# Substitutions in a nanobody against an F5/8 type C domain-containing protein

The target was an F5/8 type C domain-containing protein from Actinomycetes.

Target sequence: MAGGTLPNQATLSNAQTGNGVSTNVADRGGVTERPALLKITTTVGATPTCTYAIEGSADGTSWFPVAYADSATPETVSVATFQLTTATTTYKILRPDQPWRFVRLAYSANTNVTNSADVTIF

Starting nanobody, numbered sequentially rather than by an antibody scheme: QLQLVESGGGLVQAGGSLRLSCTASGSTDVMGWFRQGPGKEREFVAVIILEVGSAYYVDSVKGRFTISRDNAKNTLYLQMNSLKSEDTAVYYCAAVDEDNPNTSYWGKGTRVTVSS

Computed backbone of the complex, before any changes:
């Protein structure tokens, strides 16, 4: 017997190219105690690089850096942008103690990186 | 369809320990534990990212609970030490379906009661 529908997973980008914000926005809802897991899957062309900002908003119009941890070092919290330069899958843990209901990615300085990304809210 | 079966719940005195188990019937990339205490909404406890083996915990259990996995048995564990009365809850295992990433599954839960 299968379980019910939980948790929410929201697609931010599906093979999105170029600079800009993710095509979709993830809604974490009013439950601030739930962590979220950001998954970014990249494919690449020649000499690839892309800079990522994880952005959050309380109202969907004003956007601010989201505190996250790298899954490999979950105790180290950052709000900084980061770069990806290879075809890979990358995980970031979005902390539940932040006021941002809505989450998106911003891509900049993108050279030959195609981004697919989703957020899983547990 | 992914099936999750929890076990290991029971009655324990404050300060004691329990280990919960969750066996999954298929492949997942993220698994976690949630709990629902009496009169409360379901809350996050811990998550493990199976590809890298990294774990994240809610602050109230950090240092007391450890999430881990036995890959050979496809079994997720939650080791709970230094238990407190506020840890009393039904504990649920959860996973994201690798084949349908927009779908996630929950087990039926296992009850943990911490008596003072």
């Amino acid at each position: 017997m299968a379980g019910g529908t939980l948790p929410n997973q929201a697609t931010l980008s599906n093979a999105q190219t170029g600079n800009g914000v993710s095509t979709n926005v993830a809604d974490r809802g009013g439950v601030t105690e739930r962590p979220a897991l950001l998954k970014i899957t990249t494919t690449v062309g020649a000499t690839p690089t892309c800079t990522y900002a994880i952005e959050g908003s309380a109202d969907g119009t004003s956007w601010f850096p989201v505190a996250y941890a790298d899954s490999a070092t979950p105790e180290t919290v950052s709000v900084a942008t980061f770069q990806l330069t290879t075809a890979t899958t990358t995980y970031k843990i979005l902390r539940p103690d932040q006021p941002w209901r809505f989450v998106r990615l911003a891509y900049s300085a993108n050279t030959n990186v195609t981004n697919s990304a989703d957020v899983t809210i547990f | 369809q992914l099936q999750l079966v929890e076990s290991g719940g029971g009655l324990v005195q404050a300060g004691g320990s329990l280990r919960l188990s969750c066996t999954a019937s298929g492949s997942t990339d993220v698994m976690g534990w949630f709990r629902q205490g009496p009169g409360k909404e379901r809350e996050f406890v811990a998550v493990i990212i199976l590809e890298v083996g990294s774990a994240y915990y809610v602050d109230s259990v950090k240092g007391r609970f450890t999430i881990s996995r036995d890959n050979a048995k496809n079994t997720l564990y939650l080791q709970m030490n230094s238990l407190k009365s506020e840890d009393t809850a039904v504990y649920y295992c959860a996973a994201v379906d690798e084949d349908n990433p927009n779908t996630s599954y929950w087990g039926k839960g296992t009850r943990v009661t911490v008596s003072s």

All structures and binding changes described here were predicted computationally, and none was measured.

## Trial 1. D29E and E51L

In the starting design, the first reference, binder Asp29 formed a salt bridge with target Lys39, and binder Glu51 hydrogen-bonded to target Tyr91. For this binder, D29E with E51L was predicted to hinder binding, and the pair was discarded. No reliable binding mode emerged, although leucine's inability to keep the hydrogen bond may have contributed.

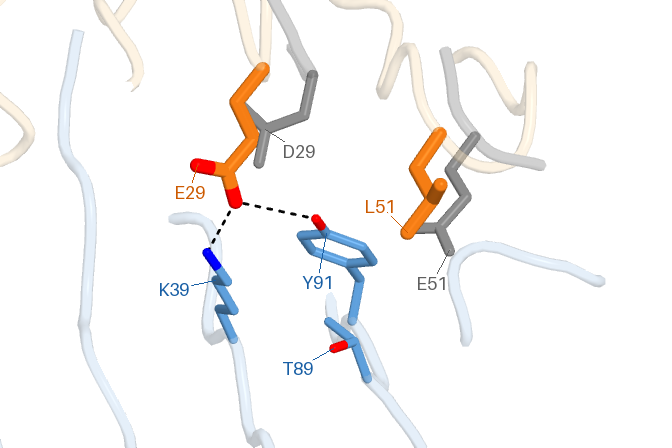
D29E and E51L near target Lys39, Thr89 and Tyr91, with old side chains gray, new ones orange and target residues blue. In every panel, a dashed line is a polar contact in that particular model; the text goes by what most predictions agree on, which may be fewer bonds.

## Trial 2. S54G and Y56I

Binder Ser54 hydrogen-bonded to the backbone of target Ser71, while binder Tyr56 lay against target Pro35 and Ile93. Compared with the reference, S54G with Y56I was predicted to reduce affinity and was not kept. The variant could not be placed with confidence. Removing a hydroxyl and a broad ring plausibly weakened both contacts.

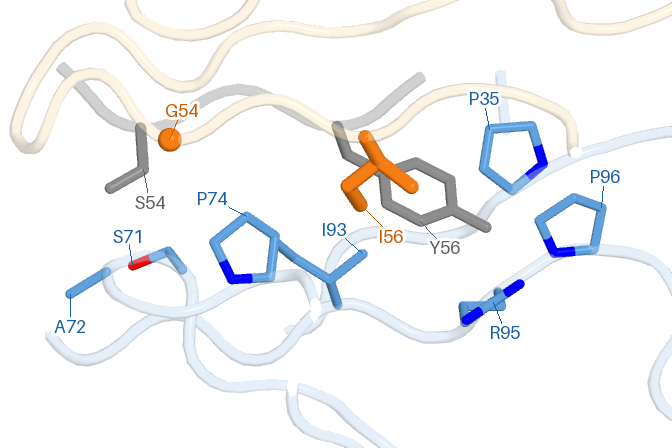
S54G and Y56I near target Pro35, Ser71, Ile93 and Arg95.

## Trial 3. V30I and S104K

Binder Val30 touched target Leu37 and Phe122, and binder Ser104 rested on target Pro7, hydrogen-bonding to its backbone. The V30I/S104K variant was predicted to bind far better and became the reference.

In a shifted pose, binder Ile30 kept valine's partners and also reached target Tyr91. Binder Lys104 lay against target Phe122, despite the nearby positive charge of target Arg34. Binder Phe44 and Tyr57 gained contacts with target Phe122 and Pro74, respectively, while binder Asp29 lost its salt bridge. Broader nonpolar packing probably outweighed the electrostatic costs, but neither substitution was tested alone.

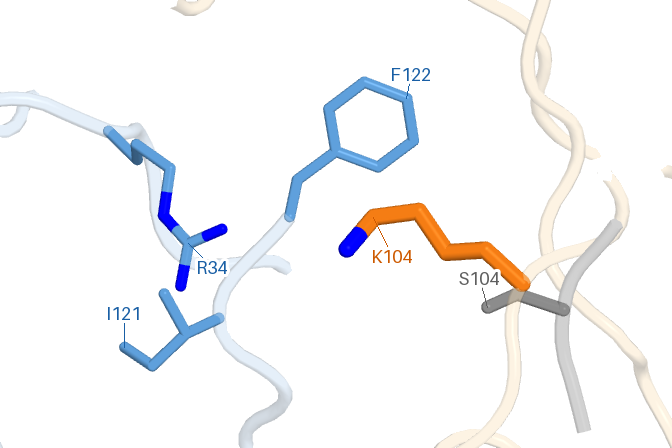
S104K near target Arg34, Ile121 and Phe122, with the old binder superposed on the new pose.

## Trial 4. D29E and E51L

Binder Asp29 now rested on target Tyr91, and binder Glu51 had no stable partner. After D29E and E51L, the binder was expected to hold the target far more loosely than the reference, which was retained. Binder Glu29 hydrogen-bonded to target Tyr91 and binder Leu51 packed against it, but the pose moved and binder Ile30 lost that ring. The new contacts may have displaced better ones.

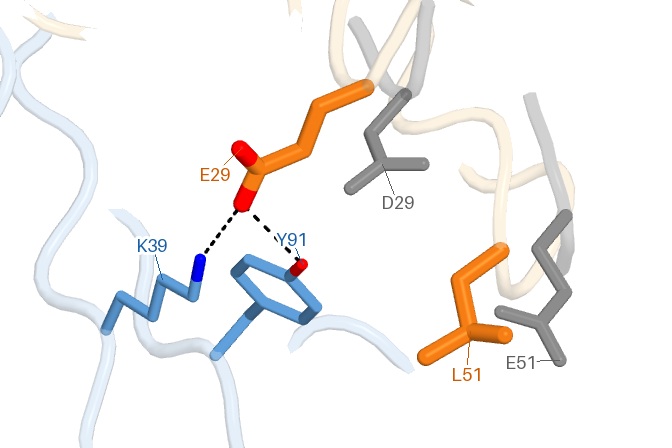
D29E and E51L near target Lys39 and Tyr91, with the old binder superposed on the new pose.

## Trial 5. G32F and V52F

Binder Gly32 and Val52 only grazed target Phe122 and Ala72, respectively. G32F with V52F was predicted to hinder binding severely and was rejected. No dependable complex was obtained. One possibility is that a ring at binder position 32 crowded the space occupied by target Phe122.

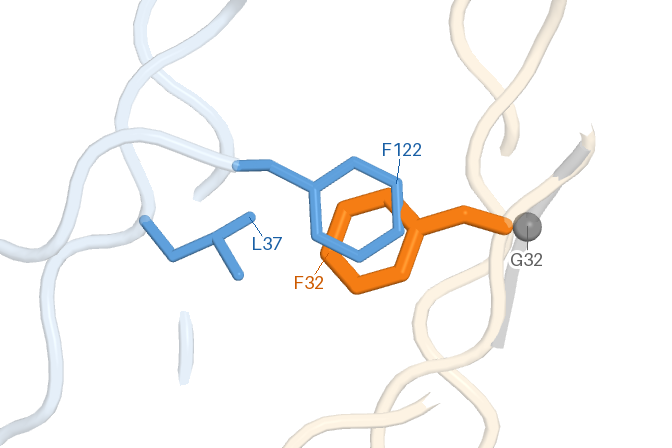
G32F near target Leu37 and Phe122, with the variant superposed on the earlier pose.

## Trial 6. A94Y and P101H

Binder Ala94 lightly touched target Phe122, and binder Pro101 lay against target Gln9. Relative to the reference, A94Y with P101H was predicted to reduce affinity greatly and was dropped. The binding mode was uncertain, so crowding of target Phe122 by the much larger tyrosine remained a conjecture.

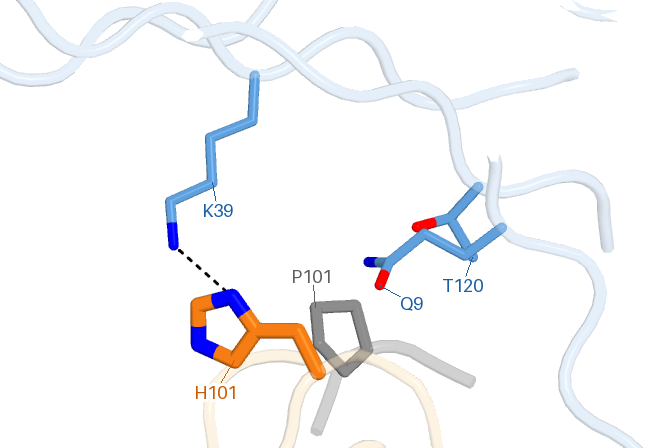
P101H near target Gln9, Lys39 and Thr120.

## Trial 7. I30L and V47A

Binder Ile30 contacted target Leu37, Tyr91 and Phe122, and binder Val47 contacted target Ile93 and Phe122. The I30L/V47A variant was predicted to bind far worse and was set aside. The pose shifted, and each new side chain retained only target Phe122. Altered branching and a shorter side chain probably fitted this hydrophobic surface less completely.

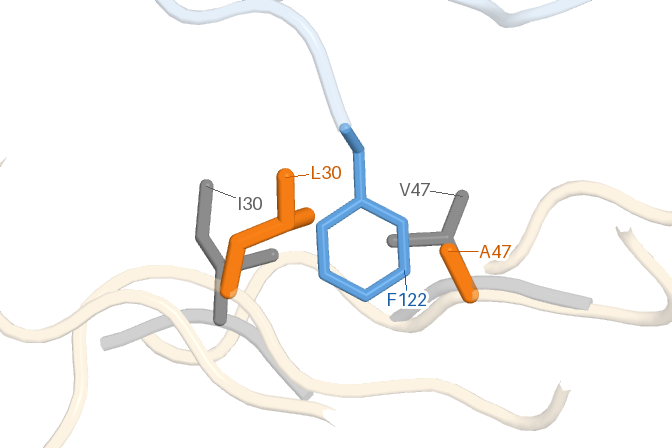
I30L and V47A near target Phe122, with the old binder superposed on the new pose.

## Trial 8. Y56F and E98R

Binder Tyr56 sat among target Pro35, Ile93, Arg95 and Pro96, whereas binder Glu98 made no persistent contact. After Y56F and E98R, the modelled hold on the target was looser, and the reference stood. Binder Phe56 kept the same partners and Arg98 found none, so local contacts did not explain the result. An accompanying shift did separate binder Asp29 and Ile30 from target Tyr91.

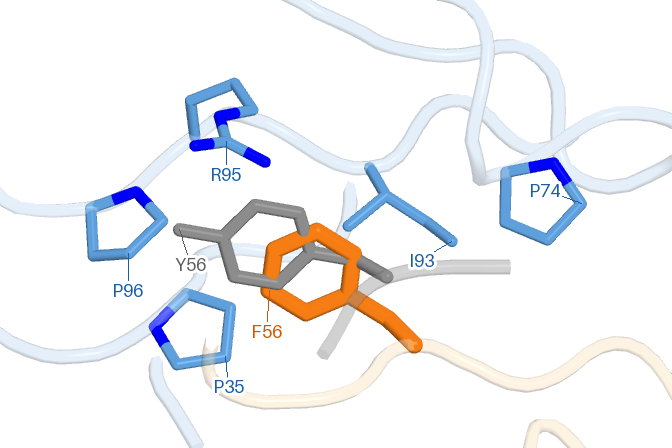
Y56F near target Pro35, Pro74, Ile93, Arg95 and Pro96.

## Trial 9. S54G and P101L

Binder Ser54 hydrogen-bonded to the backbone of target Ser71, and binder Pro101 touched target Gln9. For this binder, S54G with P101L was predicted to hinder binding and was not adopted. Binder Leu101 still met target Gln9, but binder Gly54 merely brushed target Ser71. The pose moved, parting binder Ile49 from target Ile93. Loss of the serine hydrogen bond may have loosened that side of the interface.

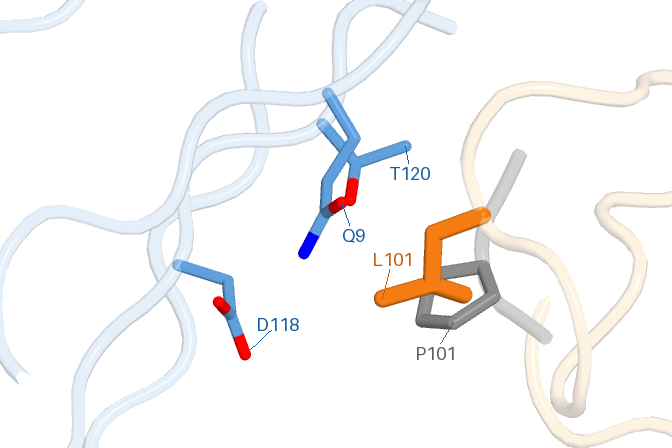
P101L near target Gln9, Asp118 and Thr120.

## Trial 10. P101L and N102H

Binder Pro101 lay against target Gln9, whose backbone hydrogen-bonded to binder Asn102. Compared with the reference, P101L with N102H was predicted to enhance affinity greatly, and this variant became the reference.

Binder Leu101 made a backbone hydrogen bond to target Gln9 and packed against target Gln9, Lys39, Asp118 and Thr120. Binder His102 made only glancing contacts, and the backbone of binder Glu98 gained a hydrogen bond to target Lys39. Replacing proline frees a backbone amide, and leucine can cover the carbon atoms of polar side chains. Because P101L also appeared in trial 9, any benefit apparently depended on binder His102, Ser54 or both.

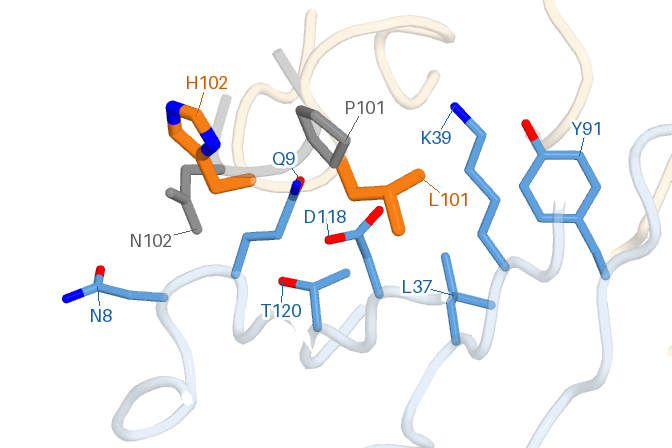
P101L and N102H near target Gln9, Lys39, Asp118 and Thr120.

## Trial 11. G32L and G53L

Binder Gly32 and Gly53 made marginal contact with target Phe122 and Ser71, respectively. The G32L/G53L variant was predicted to bind far worse and was discarded. Binder Leu32 packed against target Phe122, while binder Leu53 had no stable partner. The added bulk probably drove the accompanying shift, which pulled binder Asp29 and Ile30 off target Tyr91.

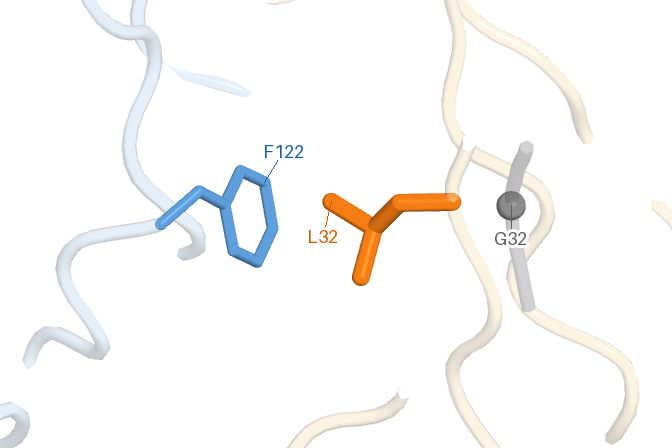
G32L near target Phe122.

## Trial 12. I30P and K104L

Binder Ile30 bridged target Leu37, Tyr91 and Phe122, and binder Lys104 lay on target Phe122 near Arg34. After I30P and K104L, the binder was expected to hold on far more loosely, and neither was kept. No trustworthy pose was found. Proline may have disrupted packing and backbone shape, masking any relief of charge repulsion by leucine.

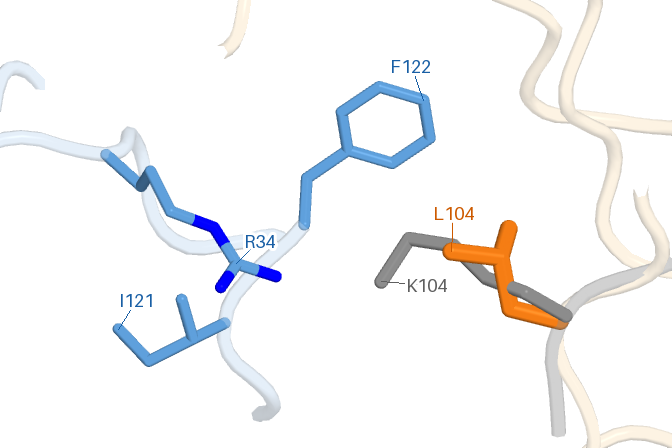
K104L near target Arg34, Ile121 and Phe122, with the variant superposed on the earlier pose.

## Trial 13. Y56D and L101F

Binder Tyr56 contacted target Pro35, Ile93, Arg95 and Pro96, while binder Leu101 covered target Gln9, Lys39, Asp118 and Thr120. Y56D with L101F was predicted to hinder binding severely and was rejected. The complex could not be modelled reliably. Aspartate probably could not replace the ring's packing, even with target Arg95 nearby, and phenylalanine may have fitted the leucine site poorly.

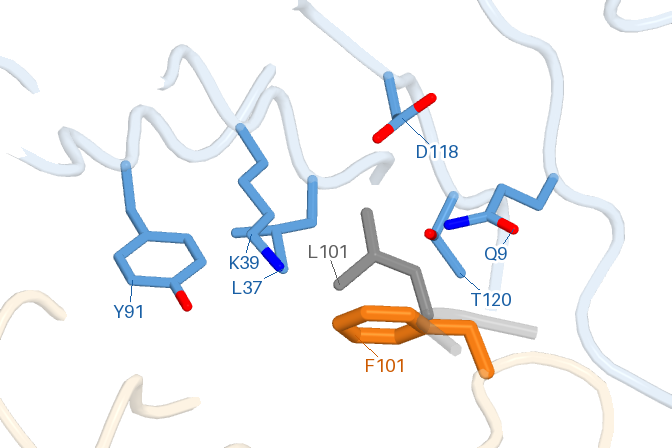
L101F near target Gln9, Lys39, Asp118 and Thr120.

## Trial 14. G32I and L101N

Binder Gly32 skimmed target Phe122, and binder Leu101 occupied the patch around target Gln9 and Thr120. Against the reference, G32I with L101N was computed to reduce affinity greatly and was dropped. The variant's placement was unresolved. Either added bulk at binder position 32 or lost nonpolar surface at 101 could have been responsible.

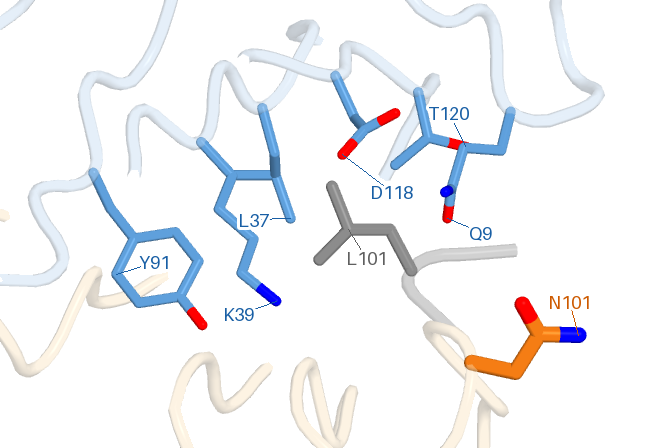
L101N near target Gln9, Lys39, Asp118 and Thr120, with the variant superposed on the earlier pose.

## Trial 15. D29F and Y56P

In this reference, binder Asp29 both touched and hydrogen-bonded to target Tyr91, and binder Tyr56 lay against target Pro35, Ile93, Arg95 and Pro96. The D29F/Y56P variant was predicted to bind far worse and was not retained. It had no well-defined pose. Phenylalanine cannot supply that hydrogen bond, and proline may have distorted the backbone as well as removing aromatic packing.

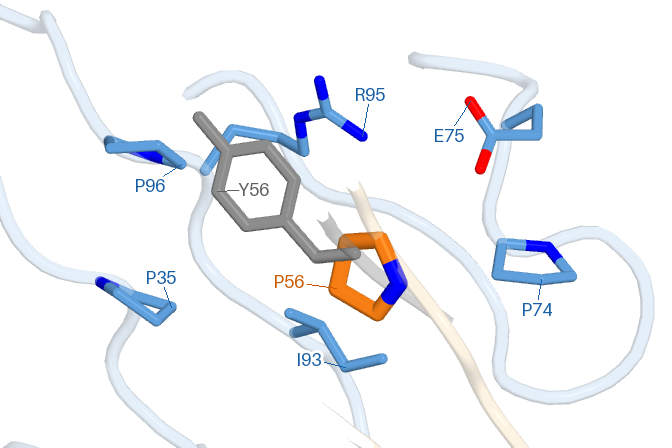
Y56P near target Pro35, Ile93, Arg95 and Pro96.

## Trial 16. G32F and V52T

Binder Gly32 just reached target Phe122, and binder Val52 had no lasting contact. After G32F and V52T, the predicted hold was far looser, leaving the reference unchanged. Binder Thr52 found no partner. Binder Phe32 met target Phe122, but binder Ile30 and Phe34 lost it, suggesting that the new ring displaced existing packing.

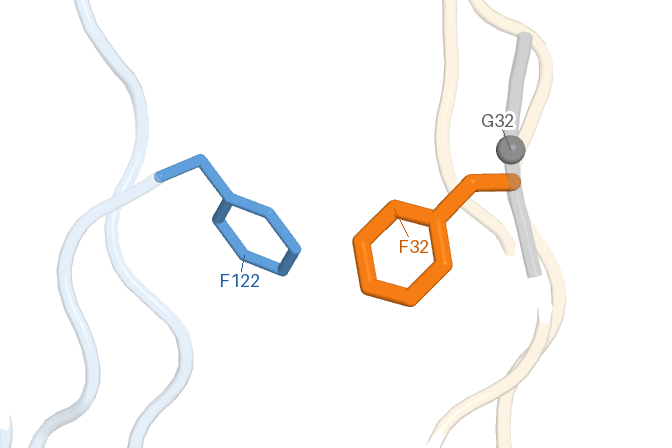
G32F near target Phe122.

## Trial 17. S54G and H102R

Binder Ser54 lightly contacted target Ala69, Asp70, Ser71 and Ile93, and binder His102 grazed target Gln9 and Thr120. For this binder, S54G with H102R was predicted to hinder binding strongly and was discarded. Binder Arg102 gained a backbone hydrogen bond to target Asn8, while binder Gly54 brushed only target Ser71. The pose shifted, and losing target Tyr91 from binder Asp29 and Ile30 probably outweighed the gains.

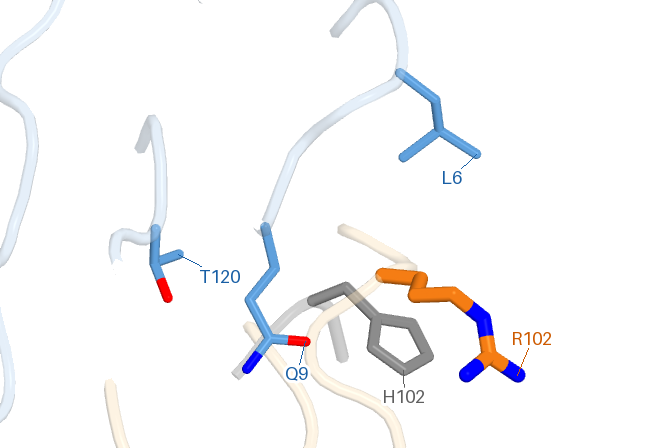
H102R near target Leu6, Gln9 and Thr120.

## Trial 18. S54N and V96A

Binder Ser54 bordered the target loop from Ala69 to Ser71, and binder Val96 packed against target Phe122. Compared with the reference, S54N with V96A was predicted to reduce affinity greatly and was rejected. No convincing pose emerged. Alanine may have left a gap beside target Phe122, and asparagine may have suited the loop less well.

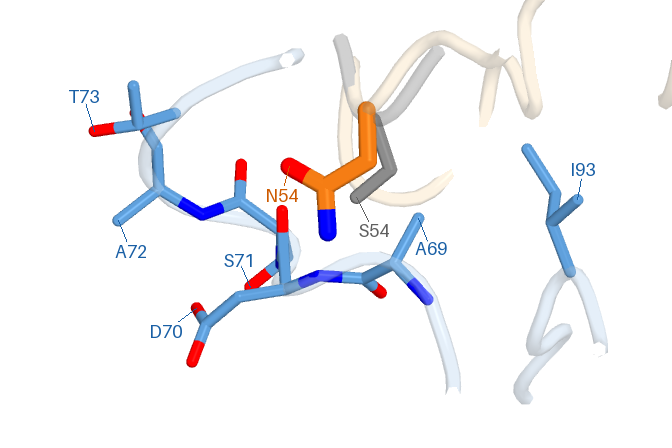
S54N near target Ala69, Asp70, Ser71 and Ile93, with the variant superposed on the earlier pose.

## Final design and the target's preferences

The best design came from trial 10 and carried V30I, P101L, N102H and S104K. It was predicted to bind far better than the starting nanobody, with a confidently modelled interface.

Final sequence: QLQLVESGGGLVQAGGSLRLSCTASGSTDIMGWFRQGPGKEREFVAVIILEVGSAYYVDSVKGRFTISRDNAKNTLYLQMNSLKSEDTAVYYCAAVDEDNLHTKYWGKGTRVTVSS

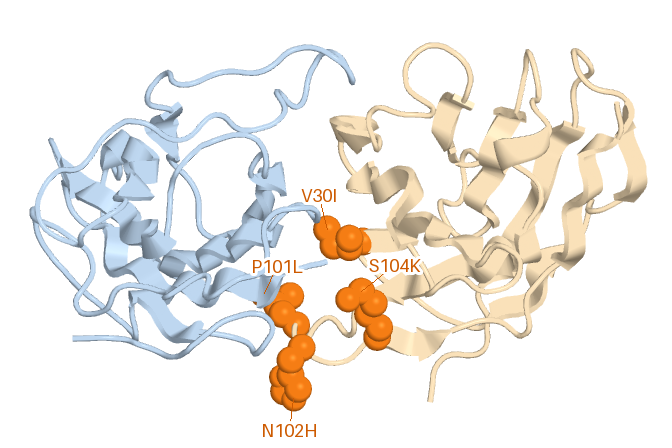
The final complex, with the target pale blue, the binder pale orange and side chains that differ from the start as orange spheres.

The predictions favored a closely fitted hydrophobic surround for target Phe122, supplied by binder Ile30, Phe34, Phe44, Val47, Val96 and Lys104. Beside it, target Tyr91 was engaged by the hydrogen-bonding Asp29 and the branched Ile30 and Ile49 of the binder. They also favored tyrosine at binder position 56, against target Pro35, Ile93, Arg95 and Pro96. Leucine at binder position 101, in the presence of His102 and Ser54, covered target Gln9, Lys39, Asp118 and Thr120.

The predictions disfavored every variant that enlarged binder Gly32 or replaced binder Ser54 or Tyr56, as well as those that shortened binder Val47 or Val96. New contacts did not compensate when binder Ile30 was drawn away from target Tyr91. Fit appeared to matter more than charge, since the final design lacked the original salt bridges and tolerated binder Lys62 and Lys104 near target Arg95 and Arg34, respectively. All substitutions were made in pairs, so these preferences for individual positions remain inferences.